# A nanobody against a helical surface of a DUF6455 protein

The target is a DUF6455 domain-containing protein from Hyphomicrobiales, possibly just one domain of it. Its binding site lies on helices that mix hydrophobic patches with acidic and basic side chains.

Target sequence: MSLKGIFTRILRHGDLFEGMVCKLGLDDRMAGLPHAAEVHRRAANRCLSCSEGDACEEWLKGSGTPDEAPGYCRNHDMLMRLKKLEDATA

Starting nanobody sequence: QVQLAESGGGLVQPGGSLRLSCSASGGIFYLFYMGWYRQAPGKQRELVASIIDFGGYITNYADSVKGRFTISRDNVEKRVYLEMNNLKPEDTAVYYCNARRAGVDYWGQGTQVTVSS

Here is the predicted structure of the unmutated complex.
């Protein structure tokens, strides 16, 4: 894989991760975390090791506002914990 | 809503240096992609430099600025910088800060850089 190909792949996975956070409505919750930059870096590493990019892209194209991240997502548990905390504080 | 604000533009002589700064705000959590574009009158907006922080830092530069310009970022302050050295008249343009969130590009208002004797 060329260096340009690696750059494009990393850009794609960054788009997918941020898209998922947005679609789940977790932008503000992620921004408010203690050590948010470290949380994002760890989440990015999980996402870059993920082989389900095509499924993730199709999930993002779906209509509506889903309540749950896909089960295959390596960030599923972290995102659902944030979602659950938001519901409890509402 | 990502909001970007540039600063550091101005008038400089050929061979001179400028440092552009861009701050990001608007309730954002993390911007993995940030970059600088420029647009000269009558030309299309072109990439100058980009920096990605997603599992590691990766930088990219237009061929015309390699070795002269350096992009860097400060994730704590949510800023991106462009250090421009050995400036040439061809670098004259409006420089725009760019960020990407969920596949959507956001732009600052632009800052004018003029390289003229």

All structures and binding effects here are computed, not measured, and may be mistaken. Numbering runs sequentially along each chain, without an antibody scheme. Each variant makes swaps in the reference, the best nanobody so far.

## The starting loop contacts

The first variant is F32→L + Y33→F + I52→V + R100→H. Binder F32, Y33 and I52 surround target L11, the F32 backbone hydrogen-bonds to target E18, and R100 forms a salt bridge with target D15. The combination is predicted to be strongly deleterious. No reliable binding pose emerges, so the damage cannot be located, although a mostly uncharged histidine would probably weaken the salt bridge.

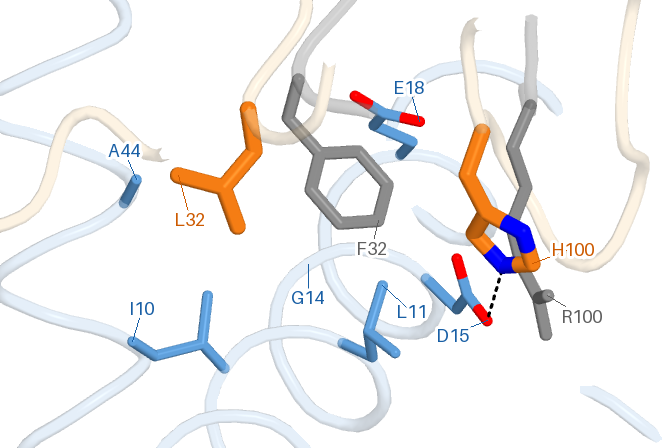
F32→L and R100→H near target L11, D15 and E18, with old side chains gray, new ones orange and target residues blue. Here and below, any dashes link polar atoms that lie close in one sampled model; a bond that most other predictions lack is treated as absent in the text.

In F29→K + Y30→Q + F54→L + G103→P, three aromatic rings are replaced. Binder F29 lies against target V21, D27, M30, A31 and H40, Y30 against H40, and F54 against a patch including I10, F17 and L48; G103 grazes target D15. The variant comes out far behind in the prediction. Its placement is uncertain, and lost packing or proline's backbone constraint could be responsible.

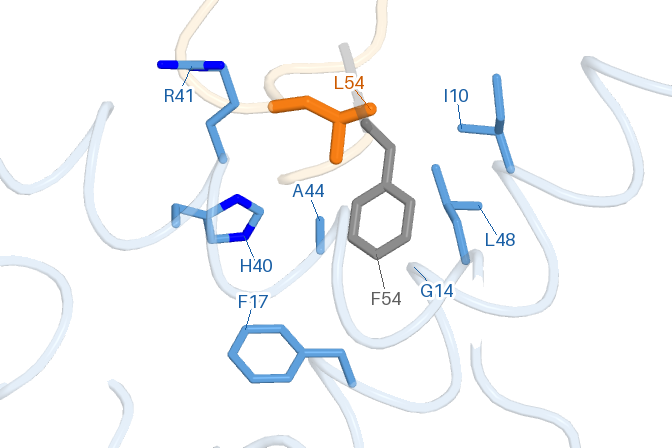
F54→L among target I10, F17, A44 and L48.

D53→E + G55→S alters CDR2, where D53 pairs with target R41 and G55 skims target A44, N45 and L48. The pair is predicted to be deleterious. The model settles on no clear pose; the charge is preserved, but either larger residue may fit poorly.

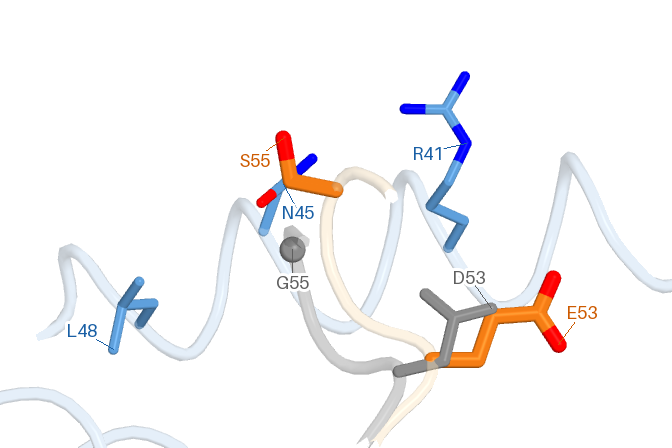
D53→E and G55→S beside target R41, N45 and L48.

I52→L moves a branch in a side chain that rests on target F7 and L11. It comes out behind in the prediction. Leucine keeps F7 but exchanges L11 for target I10, apparently a poorer fit in this setting.

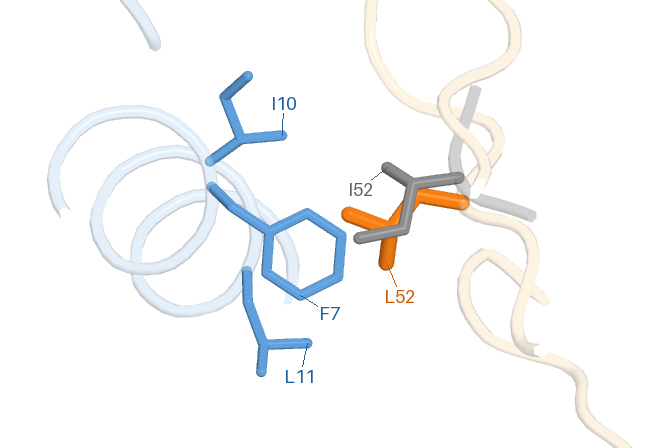
I52→L with target F7, I10 and L11.

## Around the target's acidic residues

L31→I + R101→Y, still on the starting design, replaces a leucine that brushes target E18 and an arginine salt-bridged to target D27. It is predicted to be beneficial and becomes the reference. Y101 hydrogen-bonds to D27 and lies against target E18 and C22, while I31 has no stable contact and binder F32 gains target H40. Tyrosine plausibly helps by combining a polar tip with a packing surface, although neither swap is tested alone.

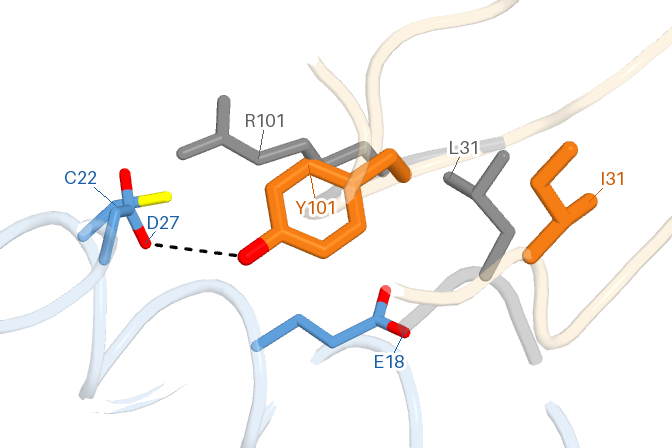
L31→I and R101→Y with target E18, C22 and D27.

Next comes F32→D + I51→L + G55→R + R100→K. Binder F32 now touches target L11, G14 and H40, and R100 pairs with target D15; I51 and G55 only skirt target F7 and R41, respectively. The prediction puts this variant far behind. It yields no dependable pose, but an acid beside a leucine and one arginine near another are both plausible liabilities.

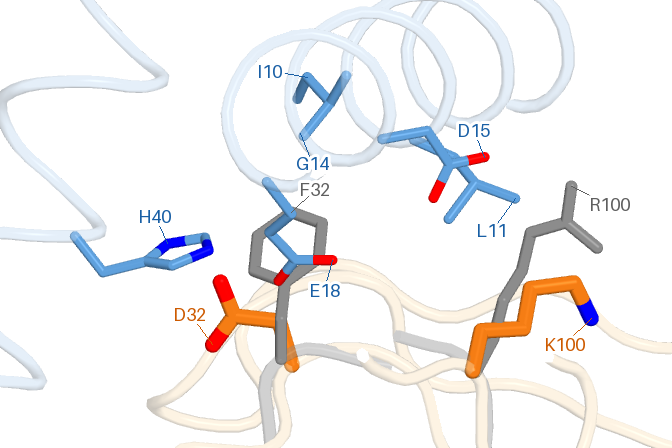
F32→D and R100→K, overlaid on the earlier pose, near target L11, D15 and H40.

## CDR1 and the hydrophobic patches

F29→S + Y33→L removes two CDR1 rings, the first resting on target M30, A31 and A36, the second on target F7 and L11. The effect is predicted to be deleterious. S29 keeps A31 and hydrogen-bonds to target H40, while L33 keeps only L11. The new bond seems not to repay the lost packing.

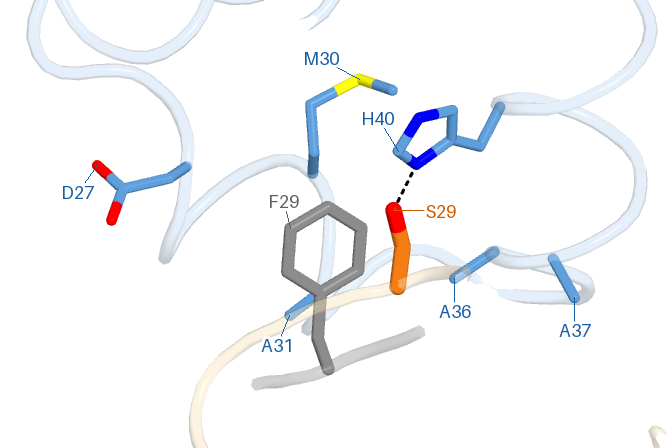
F29→S near target M30, A31 and H40.

F29→S alone isolates the ring that covers target M30, A31 and A36. This too comes out behind in the prediction. Serine touches both alanines but loses M30, and binder I52 picks up target L11. Reduced hydrophobic coverage is a likely cost in this background.

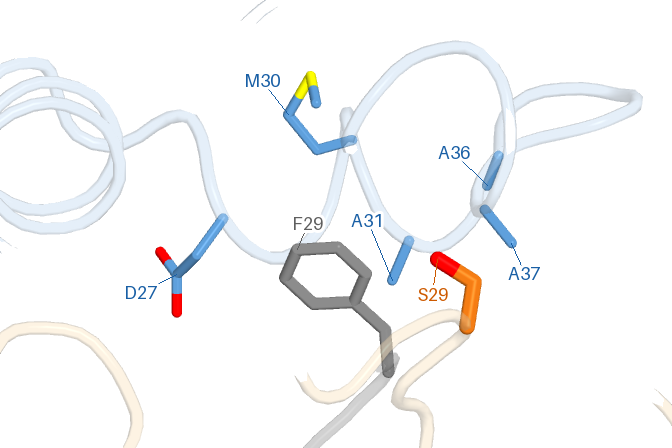
F29→S beside target M30, A31 and A36.

F29→S + Y33→L + I52→L + F54→G joins the two CDR1 swaps to changes in CDR2. There, I52 contacts target F7 and I10, and F54 contacts target I10, A44, N45 and L48. The variant comes out ahead in the prediction, and all four swaps enter the reference.

S29 now meets target M30 and A36 and hydrogen-bonds to H40. L33 lies on target F7 and L11, L52 on F7 and I10, and G54 hardly reaches I10. Elsewhere, binder Y30 gains a backbone hydrogen bond to target H40, Y30 and F32 both reach target R41, and binder I58 and N60 lose their packing against F7.

Three of these swaps have appeared in losing variants. Removing the F54 ring may let the loops settle differently, so that they now fit, but F54→G is never tested alone.

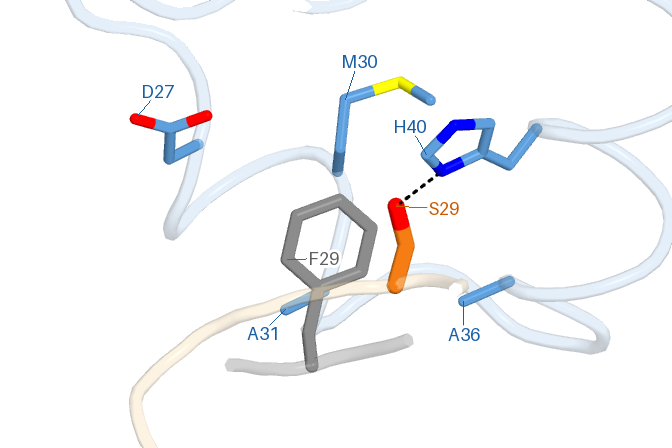
F29→S with target M30, A36 and H40.

Y30→Q + L33→I + I58→M + Y101→D spans all three loops. Y30 lies along target A37, H40 and R41, L33 covers target F7 and L11, I58 grazes F7 and I10, and Y101 engages target E18, C22 and D27. The set is predicted to be strongly deleterious. No convincing pose remains; repulsion between D101 and the target's acids is one possible cause, and loss of the Y30 ring another.

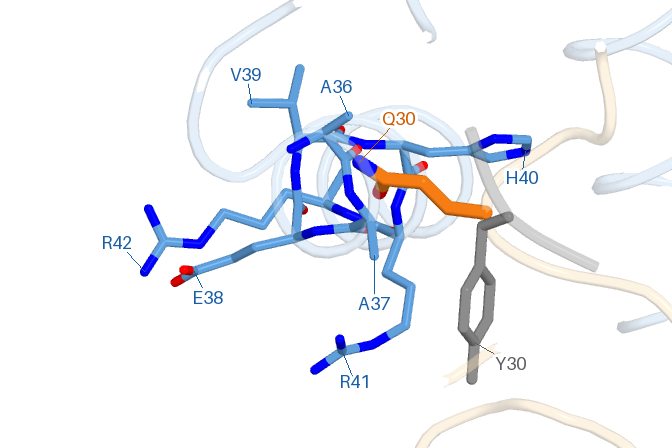
Y30→Q, overlaid on the earlier pose, by target A37, H40 and R41.

## The patch at target F7, I10 and L11

L52→I restores the starting residue where leucine touches target F7 and I10. The reversal comes out behind in the prediction. Isoleucine adds target L11, but binder S29 loses target M30 and binder F32 loses target H40. The preference at position 52 has thus flipped, suggesting that the better shape depends on how the surrounding loops sit.

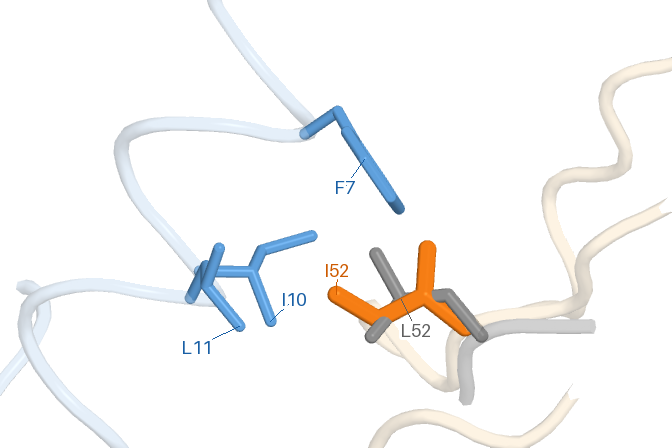
L52→I against target F7, I10 and L11.

L33→M puts a longer, unbranched chain where leucine meets target F7 and L11. It is predicted to be deleterious. Methionine touches the same residues, so the contacts do not explain the result.

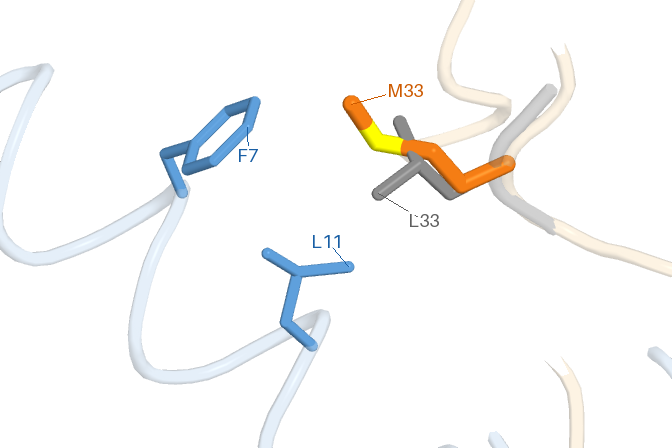
L33→M beside target F7 and L11.

L52→P replaces the leucine lying on target F7 and I10. In the prediction it comes out far behind. The complex is no longer well defined, perhaps because proline restricts the backbone and removes an amide hydrogen, distorting CDR2.

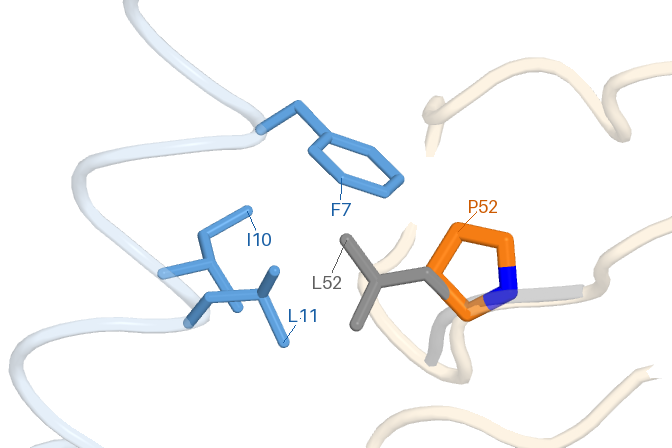
L52→P, overlaid on the earlier pose, with target F7, I10 and L11.

## Between target E18 and H40

F32→L trims a side chain that contacts target H40, R41 and A44. The swap is predicted to be beneficial and joins the reference. Leucine makes only glancing contact with target G14, E18, H40 and A44, so added packing at this position is not the explanation. A smaller nonpolar group may let its neighbors seat better. The same swap was in the first variant, a reminder that a losing combination says little about each member.

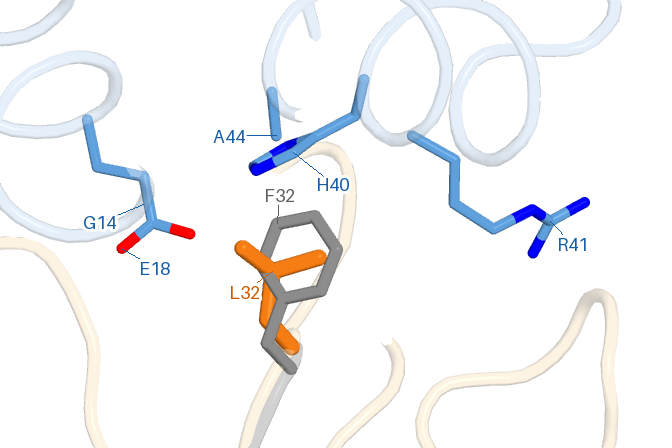
F32→L among target G14, E18, H40, R41 and A44.

L32→K + A102→R changes that lightly engaged leucine and an alanine that both rests on target E18 and hydrogen-bonds to it through the backbone. Together they are predicted to be strongly deleterious. No trustworthy pose is found. Although E18 offers an opposite charge, there may be too little room for long, hydrated side chains.

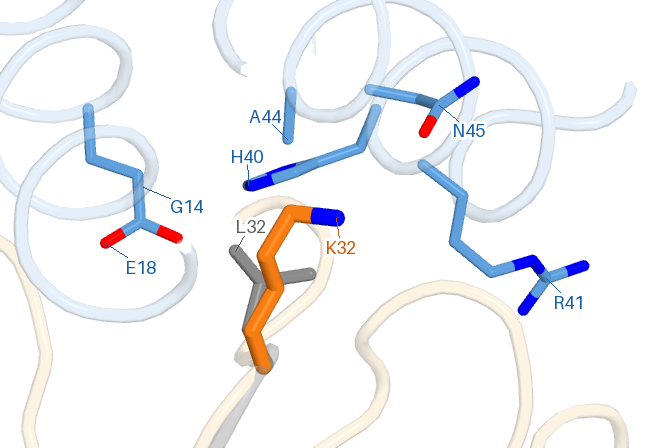
L32→K, overlaid on the earlier pose, near target E18, H40 and R41.

In S29→E + Y30→Q + L33→V + A102→H, the outgoing S29 and Y30 hydrogen-bond to target H40, with Y30 also bonding to target R41. L33 touches target L11, and A102 holds target E18. This variant comes out far behind in the prediction. With its pose unresolved, crowding at the two small positions and lost packing at the others remain conjectures.

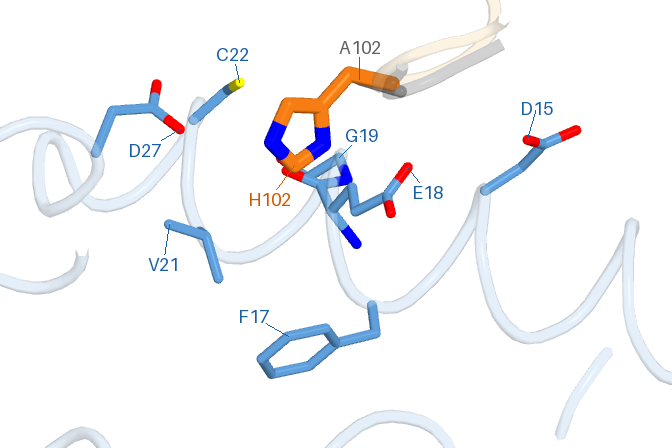
A102→H, overlaid on the earlier pose, near target D15, E18 and C22.

## The interface as a whole

The best design carries F29→S + L31→I + F32→L + Y33→L + I52→L + F54→G + R101→Y. It comes out far ahead of the start in the prediction, with a confidently modelled interface.

Its sequence: QVQLAESGGGLVQPGGSLRLSCSASGGISYILLMGWYRQAPGKQRELVASILDGGGYITNYADSVKGRFTISRDNVEKRVYLEMNNLKPEDTAVYYCNARYAGVDYWGQGTQVTVSS

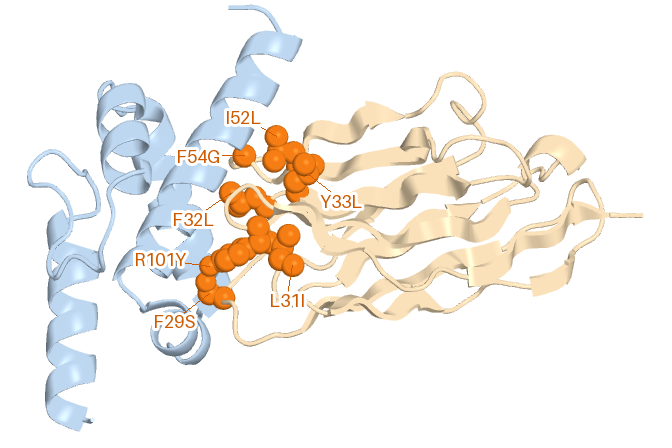
The whole final complex, with the target pale blue, the binder pale orange and side chains that differ from the start as orange spheres.

The predictions favor a binder that engages three areas. The hydrophobic patch of target F7, I10 and L11 takes leucines at binder positions 33 and 52. Around target H40 and R41, binder S29 and Y30 supply packing and hydrogen bonds, supported by D53 and a backbone bond from framework N75. The acidic area takes CDR3: R100 pairs with target D15, Y101 lays its ring on target E18 and C22 while bonding to D27, and the small A102 and G103 make backbone bonds to E18 and D15, respectively.

The predictions also favor modest bulk, with leucine at binder position 32 and glycine at 54. S29, L33, L52 and G54 are best treated as a set, since their predicted advantage appears only together. Proline at 52 and methionine at 33 are disfavored individually. Charge at 32, an acid at 101, large side chains at 102 and replacement of Y30 or R100 are also worth avoiding, though that evidence comes only from combined swaps.